# Nanobody variants against an ArnR1-like winged helix-turn-helix protein

The target was an ArnR1-like winged helix-turn-helix domain-containing protein.

Target sequence: MSSSRRKPSEIVLEILDCIVDKGEATRWDLTKILGTTWQFHHWIEDFLLKERFITERKEKNHYFYSITDLGVQFYELLKNGKLLKAFIKISGKRLRR

Starting nanobody, numbered sequentially along the chain: EVQLVESGGGLVQPGGSLTLSCAASGSIRFFNLVAWYRQAPGKKRELVAGIKLSGRTDYMDSVKGRFTISRDNAKNSVYLQMNSLRAEDTAVYYCTARKGVPGTGRIEDYWGQGTLVTVSS

Folding the sequences together gives this model.
């Protein structure tokens, strides 16, 4: 049973893994990973969408999330551990872009 | 636009090995899925193996444990290592690459022209 505290980088990696594995993830797919509306707002809306690492589209009453080219570059650096310092900065305060 | 060119096919005896290569004319680092399909005469095209941008792999049941897919984004290449080959593996093998167009729901699929693998005594 994994209920231990995850690092910010592990949370973001899990989200991005889900999106790339599905090609397009639903709001429900991501909510299952994040568990709460607060975490969804924090990681999806206030970080990944705001930084343009992912994009959102609406089809009827459903929301879909896909990774952008900028997001792929971020994802690769995150997987290789090359963004630890920058990621700490992002998780500690919002990046404006 | 990306062009995919397969190589490494040929004639091999049952139990033998081959490595298929797929070279892309452009960057595949942004592609969500790269895969190998195969088609034997008179049969439907079938997914053999896929590797996602996450590194997660998936294999058809009959090739699990015998085939290994890998991708090298720096070299714009995808590989299929085929071991313990059987007569039923005889087919034309196609490299494919799939990219979703962000924010649109559209998918771009690219296909190579294929490389023939023949497994015969």
């Amino acid at each position: 049973m994994s209920s231990s505290r995850r690092k910010p980088s592990e949370i973001v990696l899990e989200i991005l893994d889900c999106i790339v594995d599905k090609g397009e993830a639903t709001r429900w797919d991501l909510t299952k990973i994040l568990g709460t509306t607060w975490q969804f707002h924090h990681w999806i809306e206030d970080f990944l969408l705001k930084e343009r690492f992912i994009t959102e589209r609406k089809e009827k009453n459903h929301y879909f999330y896909s990774i952008t080219d900028l997001g792929v570059q971020f994802y690769e650096l995150l997987k290789n551990g090359k963004l630890l310092k920058a990621f700490i900065k992002i998780s500690g305060k919002r990046l404006r872009r | 636009e990306v062009q995919l060119v397969e190589s490494g096919g040929g004639l091999v005896q049952p139990g033998g090995s081959l490595t298929l290569s797929c070279a892309a004319s452009g960057s595949i680092r942004f592609f969500n899925l790269v895969a190998w399909y195969r088609q034997a005469p008179g049969k439907k095209r079938e997914l053999v193996a896929g590797i996602k941008l996450s590194g997660r792999t998936d294999y058809m049941d009959s090739v699990k444990g015998r085939f290994t897919i890998s991708r090298d984004n720096a070299k714009n290449s995808v590989y299929l290592q085929m071991n313990s080959l059987r007569a039923e593996d005889t087919a034309v093998y196609y490299c494919t690459a799939r990219k979703g167009v962000p924010g649109t729901g559209r998918i771009e699929d690219y296909w190579g022209q294929g490389t023939l693998v023949t497994v015969s005594s």

Every structure and binding outcome described here was predicted by computation, and none was measured.

## Round 1: Gly55Phe

With Gly55Phe, in the binder's CDR2 loop, the predicted affinity for the target rose. Gly55 had only grazed target Lys79, and the phenylalanine made no lasting contact with the target, so the contacts did not explain the gain. The variant became the template, the best design so far and the one on which further edits were made.

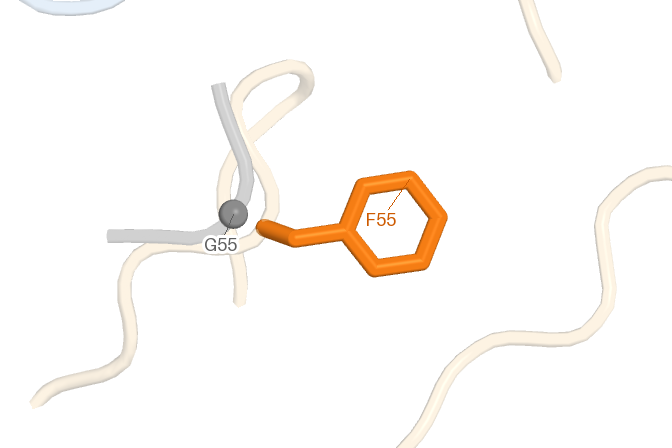
Gly55Phe, with the old residue in gray and the new in orange; target residues, blue in close-ups, are too distant to be drawn here. In every panel, a dashed line is a polar contact in that particular model; the discussion ignores those that don't recur across predictions.

## Round 2: Gly105Gln

With Gly105Gln, in CDR3, the binder was expected to bind the target far less avidly. Gly105 had lain lightly against target Glu24 and Arg57, whereas the variant could not be placed on the target with confidence. Glutamine can hydrogen-bond to both kinds of side chain, but it may have lacked room or disturbed a bend that needed glycine. The template was kept.

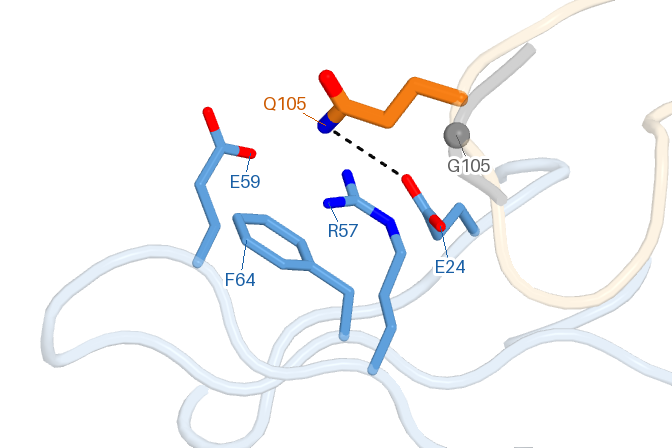
Gly105Gln, shown with target Glu24, Arg57, Glu59 and Phe64.

## Round 3: Gly103Trp

Of the two, the template and the Gly103Trp variant, the better predicted binder was by far the template, which was retained. Gly103, in CDR3, had formed a backbone hydrogen bond with Ser66 on a target strand. With tryptophan, no reliable binding arrangement emerged. Such a bond requires the main chain to approach closely, and the bulky indole ring plausibly prevented this.

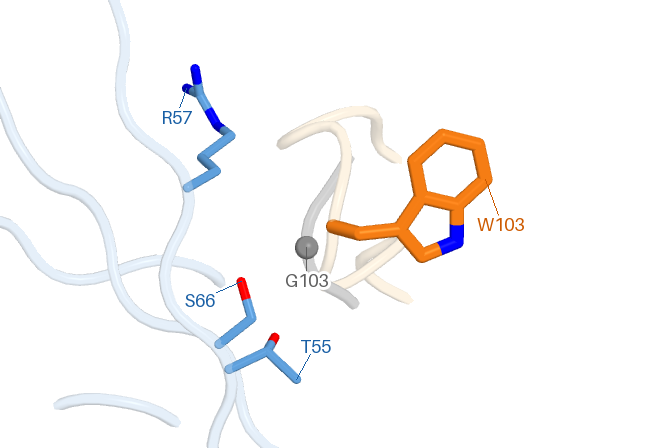
Gly103Trp beside target Thr55, Arg57 and Ser66.

## Round 4: Gly105Tyr

The computed effect of Gly105Tyr on binding was strongly negative, and the edit was discarded. The glycine's faint contact with target Glu24 and Arg57 again gave way to an uncertain complex. Since a flexible amide and an aromatic ring had fared alike, this CDR3 position probably depended on glycine's small size or backbone freedom.

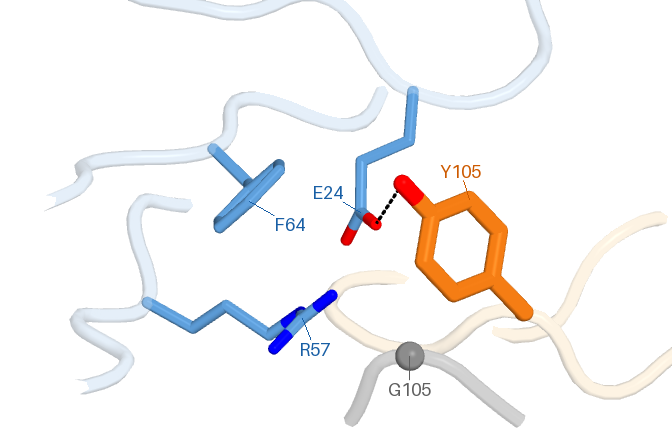
Gly105Tyr near target Glu24, Arg57 and Phe64.

## Round 5: Arg56Tyr

Arg56Tyr rendered the binder much less potent at binding the target in the predictions. Arg56, in CDR2, had formed a salt bridge with Asp21 on a target helix, and the variant had no well-defined position on the target. Tyrosine can donate a hydrogen bond to a carboxylate but carries no positive charge, so loss of the ion pair was the likely cause. The template stood.

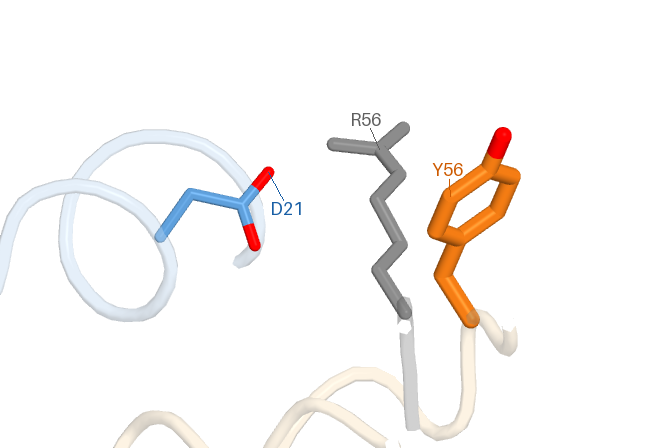
Arg56Tyr alongside target Asp21.

## Round 6: Phe30Tyr + Phe55Gly + Gly100Ile

The sequence containing Phe30Tyr + Phe55Gly + Gly100Ile was predicted to bind the target more tightly. In CDR1, Tyr30 preserved the ring's packing against target Asp69 and Val72 and added a hydrogen bond to target Gln73. In CDR3, Gly100 had made no stable contact, but Ile100 rested on target Gly23, a loop residue whose lack of a side chain leaves the backbone accessible. Phe55Gly reversed round 1 and restored the slight contact with target Lys79.

Either new interaction could have helped, and this round alone could not divide the credit. All three edits passed into the template.

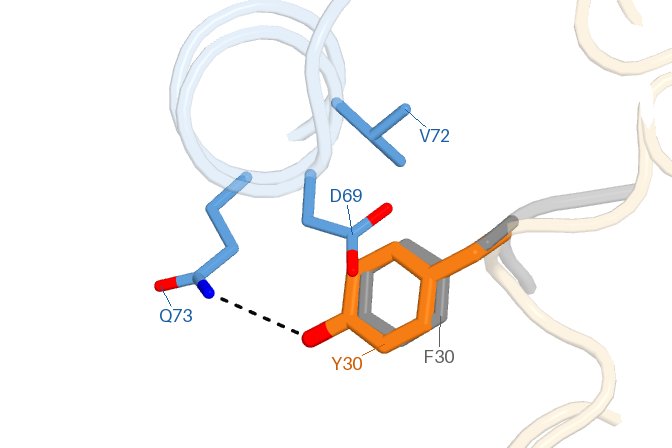
Phe30Tyr with target Asp69, Val72 and Gln73.

## Round 7: Arg29Lys + Pro102Ser + Gly105Met

With Arg29Lys + Pro102Ser + Gly105Met, the modelled affinity fell steeply, and the template was unchanged. Arg29, in CDR1, had formed a salt bridge with target Glu76. In CDR3, Pro102 had lain against target Ile67 and Thr68, and Gly105 had brushed target Glu24 and Arg57. The variant's placement was too uncertain to assign new contacts.

Lysine kept the charge, while serine gave up proline's rigid nonpolar ring. Replacing Gly105 might have been enough to cause the loss, given rounds 2 and 4, but the edits were not separated.

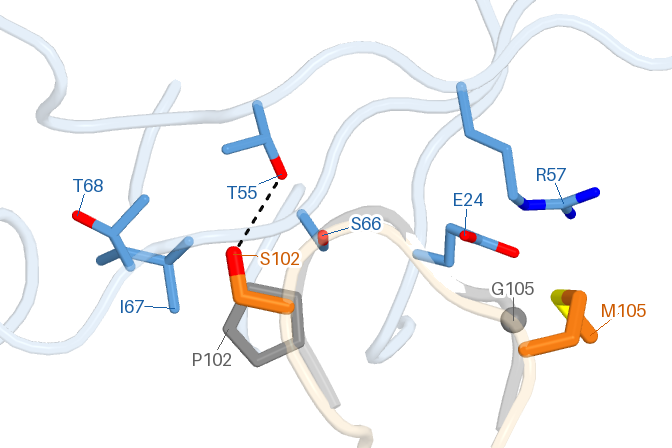
Pro102Ser and Gly105Met among target Glu24, Thr55, Arg57, Ser66, Ile67 and Thr68.

## Round 8: Gly103Ser

With Gly103Ser, the binder was expected to bind less avidly, so glycine was retained. The backbone hydrogen bond to target Ser66 was replaced by one to target Thr55, against which the serine also packed. Even a small side chain apparently shifted this part of CDR3 to a less favorable position on the target's strands, although the penalty was milder than with tryptophan.

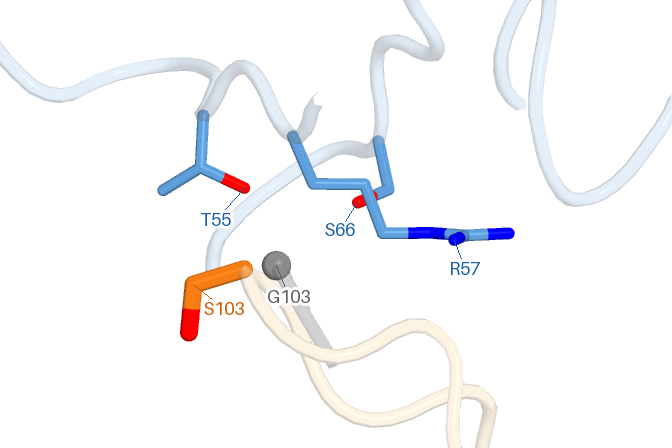
Gly103Ser beside target Thr55, Arg57 and Ser66.

## Round 9: Tyr30Gly + Leu53Phe + Gly55Glu

Between the template and the Tyr30Gly + Leu53Phe + Gly55Glu variant, the predictions favored the template by a wide margin, and it was kept. Gly30 retained none of the tyrosine's contacts with target Asp69, Val72 and Gln73. In CDR2, Leu53 had packed against target Val20 and Val72, whereas Phe53 met Val20 and Tyr75. Glu55 found no steady partner in place of the glycine's light contact with target Lys79.

Unedited binder residues suffered too. Lys52 lost its hydrogen bond to the backbone of target Asp21, Lys99 its salt bridge with target Asp69, and Pro102 its packing against target Ile67. Together the edits seemed to have unsettled all three loops.

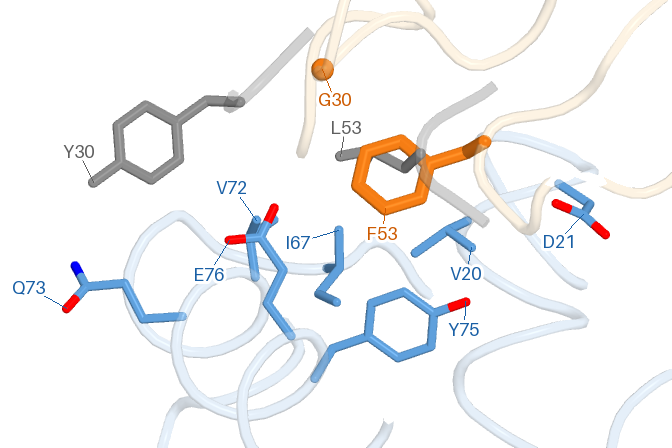
Leu53Phe and Tyr30Gly with target residues including Val20, Val72, Gln73 and Tyr75.

## Round 10: Lys52Thr

The predicted effect of Lys52Thr on binding was severely negative. Lys52, in CDR2, had lain against target Asp21 and hydrogen-bonded to its backbone, and without it no dependable complex was obtained. Threonine, being short, branched and uncharged, probably could neither reach that backbone nor complement the acidic surface. Lysine stayed in the template.

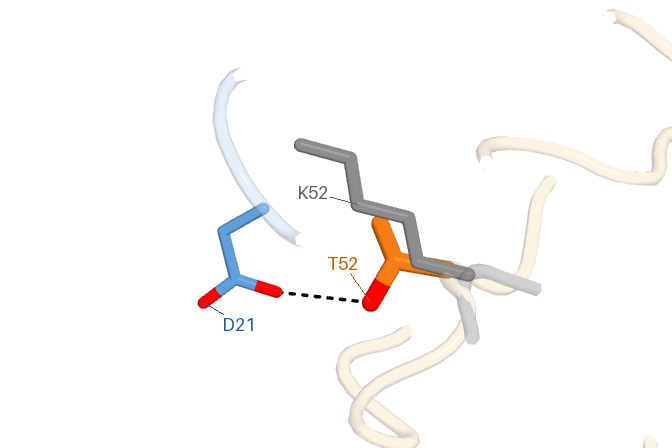
Lys52Thr alongside target Asp21.

## Round 11: Tyr30Phe + Leu33Tyr + Val101Glu

The sequence containing Tyr30Phe + Leu33Tyr + Val101Glu was computed to bind more loosely and was set aside. Phe30 packed against target Asp69, Val72 and Gln73 but lacked the hydrogen bond to Gln73. Position 33, in CDR1, made no persistent target contact with either side chain. In CDR3, Glu101 just reached target Ser66, where valine had had no regular partner. These small changes did not clearly identify the source of the loss.

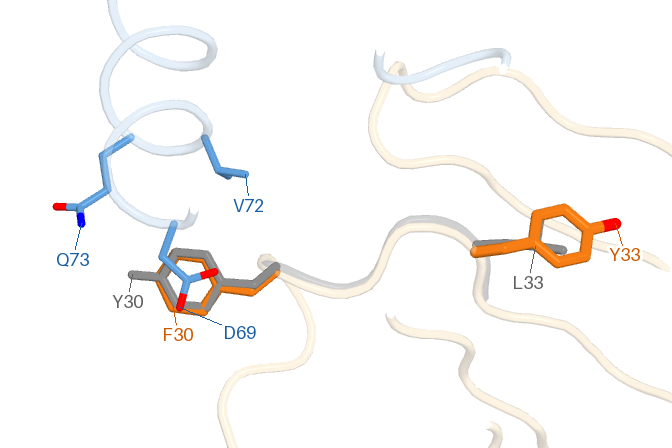
Tyr30Phe and Leu33Tyr, shown with target Asp69, Val72 and Gln73.

## Round 12: Tyr30Phe

Tyr30Phe alone left the binder's predicted potency about the same, and the template kept tyrosine. The ring still sat against target Asp69 and Val72, so the missing hydrogen bond to target Gln73 appeared to be worth little.

This result clarified two earlier rounds. The loss in round 11 probably involved Leu33Tyr, Val101Glu or both. And because the present variant differed from the starting nanobody only by Gly100Ile, that edit was the likely source of the gain in round 6.

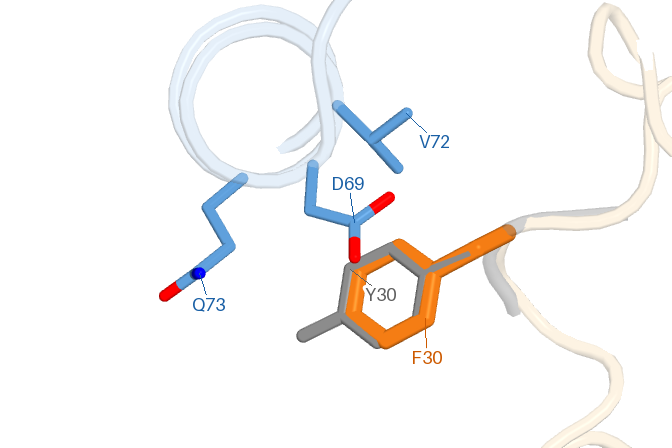
Tyr30Phe with target Asp69, Val72 and Gln73.

## Round 13: Leu53Trp + Gly55Phe + Ile100Leu

With Leu53Trp + Gly55Phe + Ile100Leu, the predicted affinity dropped sharply, and none of the edits was kept. In the template, Leu53 lay on target Val20 and Val72, Gly55 skimmed target Lys79, and Ile100 covered target Gly23. The variant found no convincing fit. Gly55Phe had been favorable in round 1 and Ile100Leu conserved size, so an oversized tryptophan between the target's helices was a reasonable, though unproven, explanation.

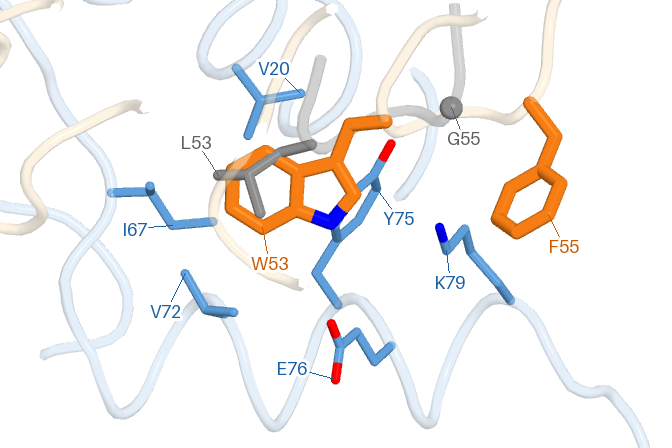
Leu53Trp and Gly55Phe with target residues including Val20, Val72, Tyr75 and Lys79.

## Round 14: Tyr30Asn + Leu53Ile + Thr104Asp

With Tyr30Asn + Leu53Ile + Thr104Asp, the binder was expected to hold the target less avidly, and the template stood. Asn30 still packed against target Asp69 and Val72 but hydrogen-bonded to Asp69 instead of Gln73. Ile53 kept the contacts with target Val20 and Val72 and added Tyr75. Asp104, in CDR3, only brushed target Arg57, as threonine had, and formed no salt bridge.

The contacts offered no clear cause. Asparagine may have packed less well than an aromatic ring, but its effect was not isolated.

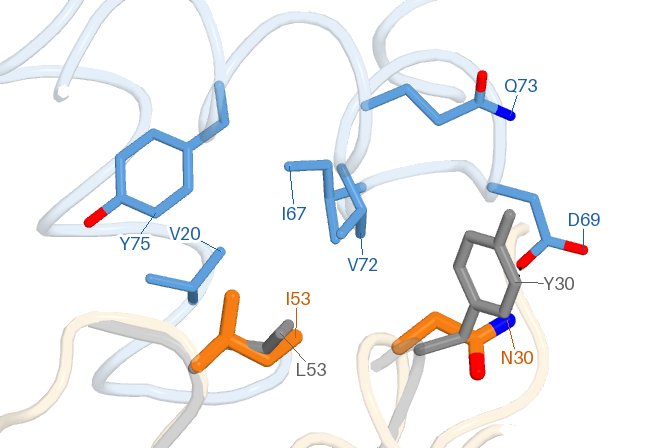
Leu53Ile and Tyr30Asn among target Val20, Ile67, Asp69, Val72, Gln73 and Tyr75.

## Round 15: Arg29Gln

Of the template and the Arg29Gln variant, neither was clearly the better predicted binder, so arginine remained. The salt bridge with target Glu76 disappeared, and Gln29 only grazed target Val72 and Gln73. Meanwhile, the backbone hydrogen bond to target Lys79 passed from binder Ser54 to Leu53. The ion pair seemed dispensable, as is common when water competes for surface charges.

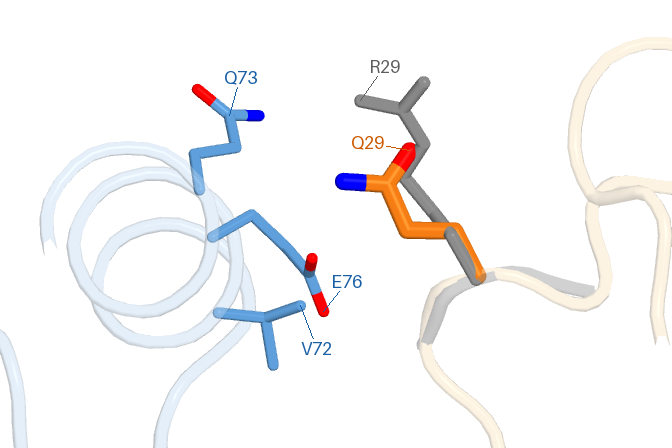
Arg29Gln near target Val72, Gln73 and Glu76.

## Round 16: Ser54Asp

The modelled effect of Ser54Asp on binding was strongly negative, and the edit was dropped. Ser54, in CDR2, had hydrogen-bonded to target Asp21 and made a backbone hydrogen bond with target Lys79. With aspartate, the binder could not be positioned reliably. The edit replaced a hydroxyl donor with a carboxylate, which target Asp21 probably repelled.

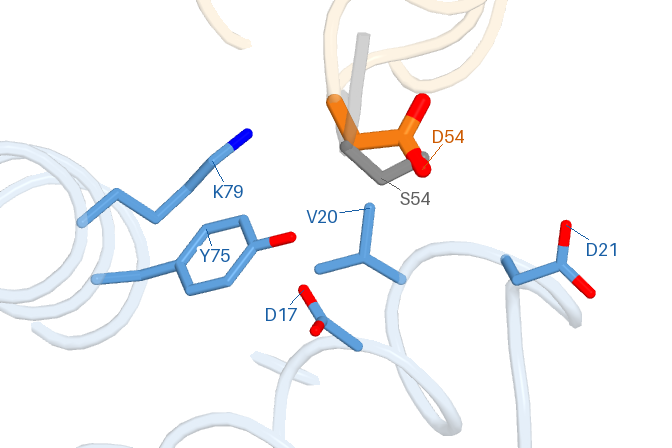
Ser54Asp among target Asp17, Val20, Asp21, Tyr75 and Lys79.

## Round 17: Ile100Asn

Ile100Asn rendered the binder more potent at binding the target in the predictions, and the variant became the template. Asn100 packed against target Gly23 just as isoleucine had, so the contacts did not account for the improvement. A polar amide may simply have suited this target loop, which also carries Glu24, better than a hydrocarbon side chain did.

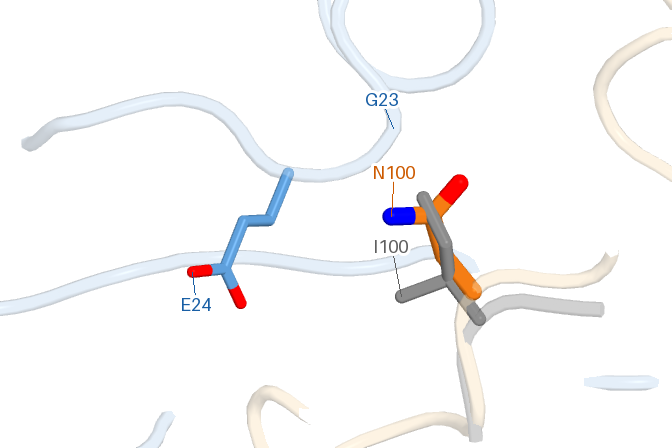
Ile100Asn beside target Gly23 and Glu24.

## The final design

The best design was the template from round 17, which differed from the start by Phe30Tyr + Gly100Asn. It was predicted to bind far better than the starting nanobody, although its interface was modelled with only moderate confidence.

Final sequence: EVQLVESGGGLVQPGGSLTLSCAASGSIRYFNLVAWYRQAPGKKRELVAGIKLSGRTDYMDSVKGRFTISRDNAKNSVYLQMNSLRAEDTAVYYCTARKNVPGTGRIEDYWGQGTLVTVSS

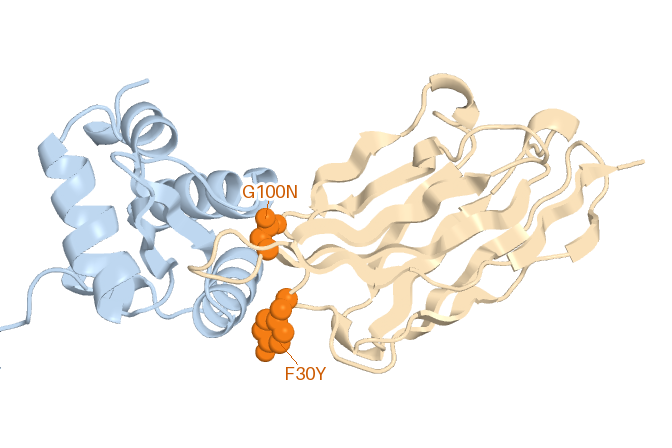
The whole final complex, with the target in pale blue, the binder in pale orange and the side chains from Phe30Tyr + Gly100Asn as orange spheres.

## What the predictions favored

Around target Asp21, the predictions favored positive charges and hydrogen-bond donors, supplied by binder Lys52, Ser54 and Arg56. On the target's helices, they favored a medium-sized nonpolar residue, binder Leu53, against Val20 and Val72, and an aromatic ring at binder position 30 against Asp69 and Val72. Tyrosine and phenylalanine served about equally there. The other replacements at 30, and all those at 53, came only in combinations, so these preferences were less certain.

In CDR3, the predictions favored glycine at 103, bonded to target Ser66, and at 105, near target Glu24 and Arg57. Position 100 benefited from a side chain that reached target Gly23, with asparagine preferred to isoleucine. The final interface also paired binder Lys99 with target Asp69, binder Pro102 with target Ile67 and Thr68, and the binder's framework Asn73 with target Glu76, but none of these was tested alone. The salt bridge from binder Arg29 appeared optional.

The changes to avoid, by these predictions, were adding side chains at binder positions 103 and 105, removing the long basic side chains at 52 and 56, placing a negative charge at 54 and, more tentatively, putting a large ring at 53.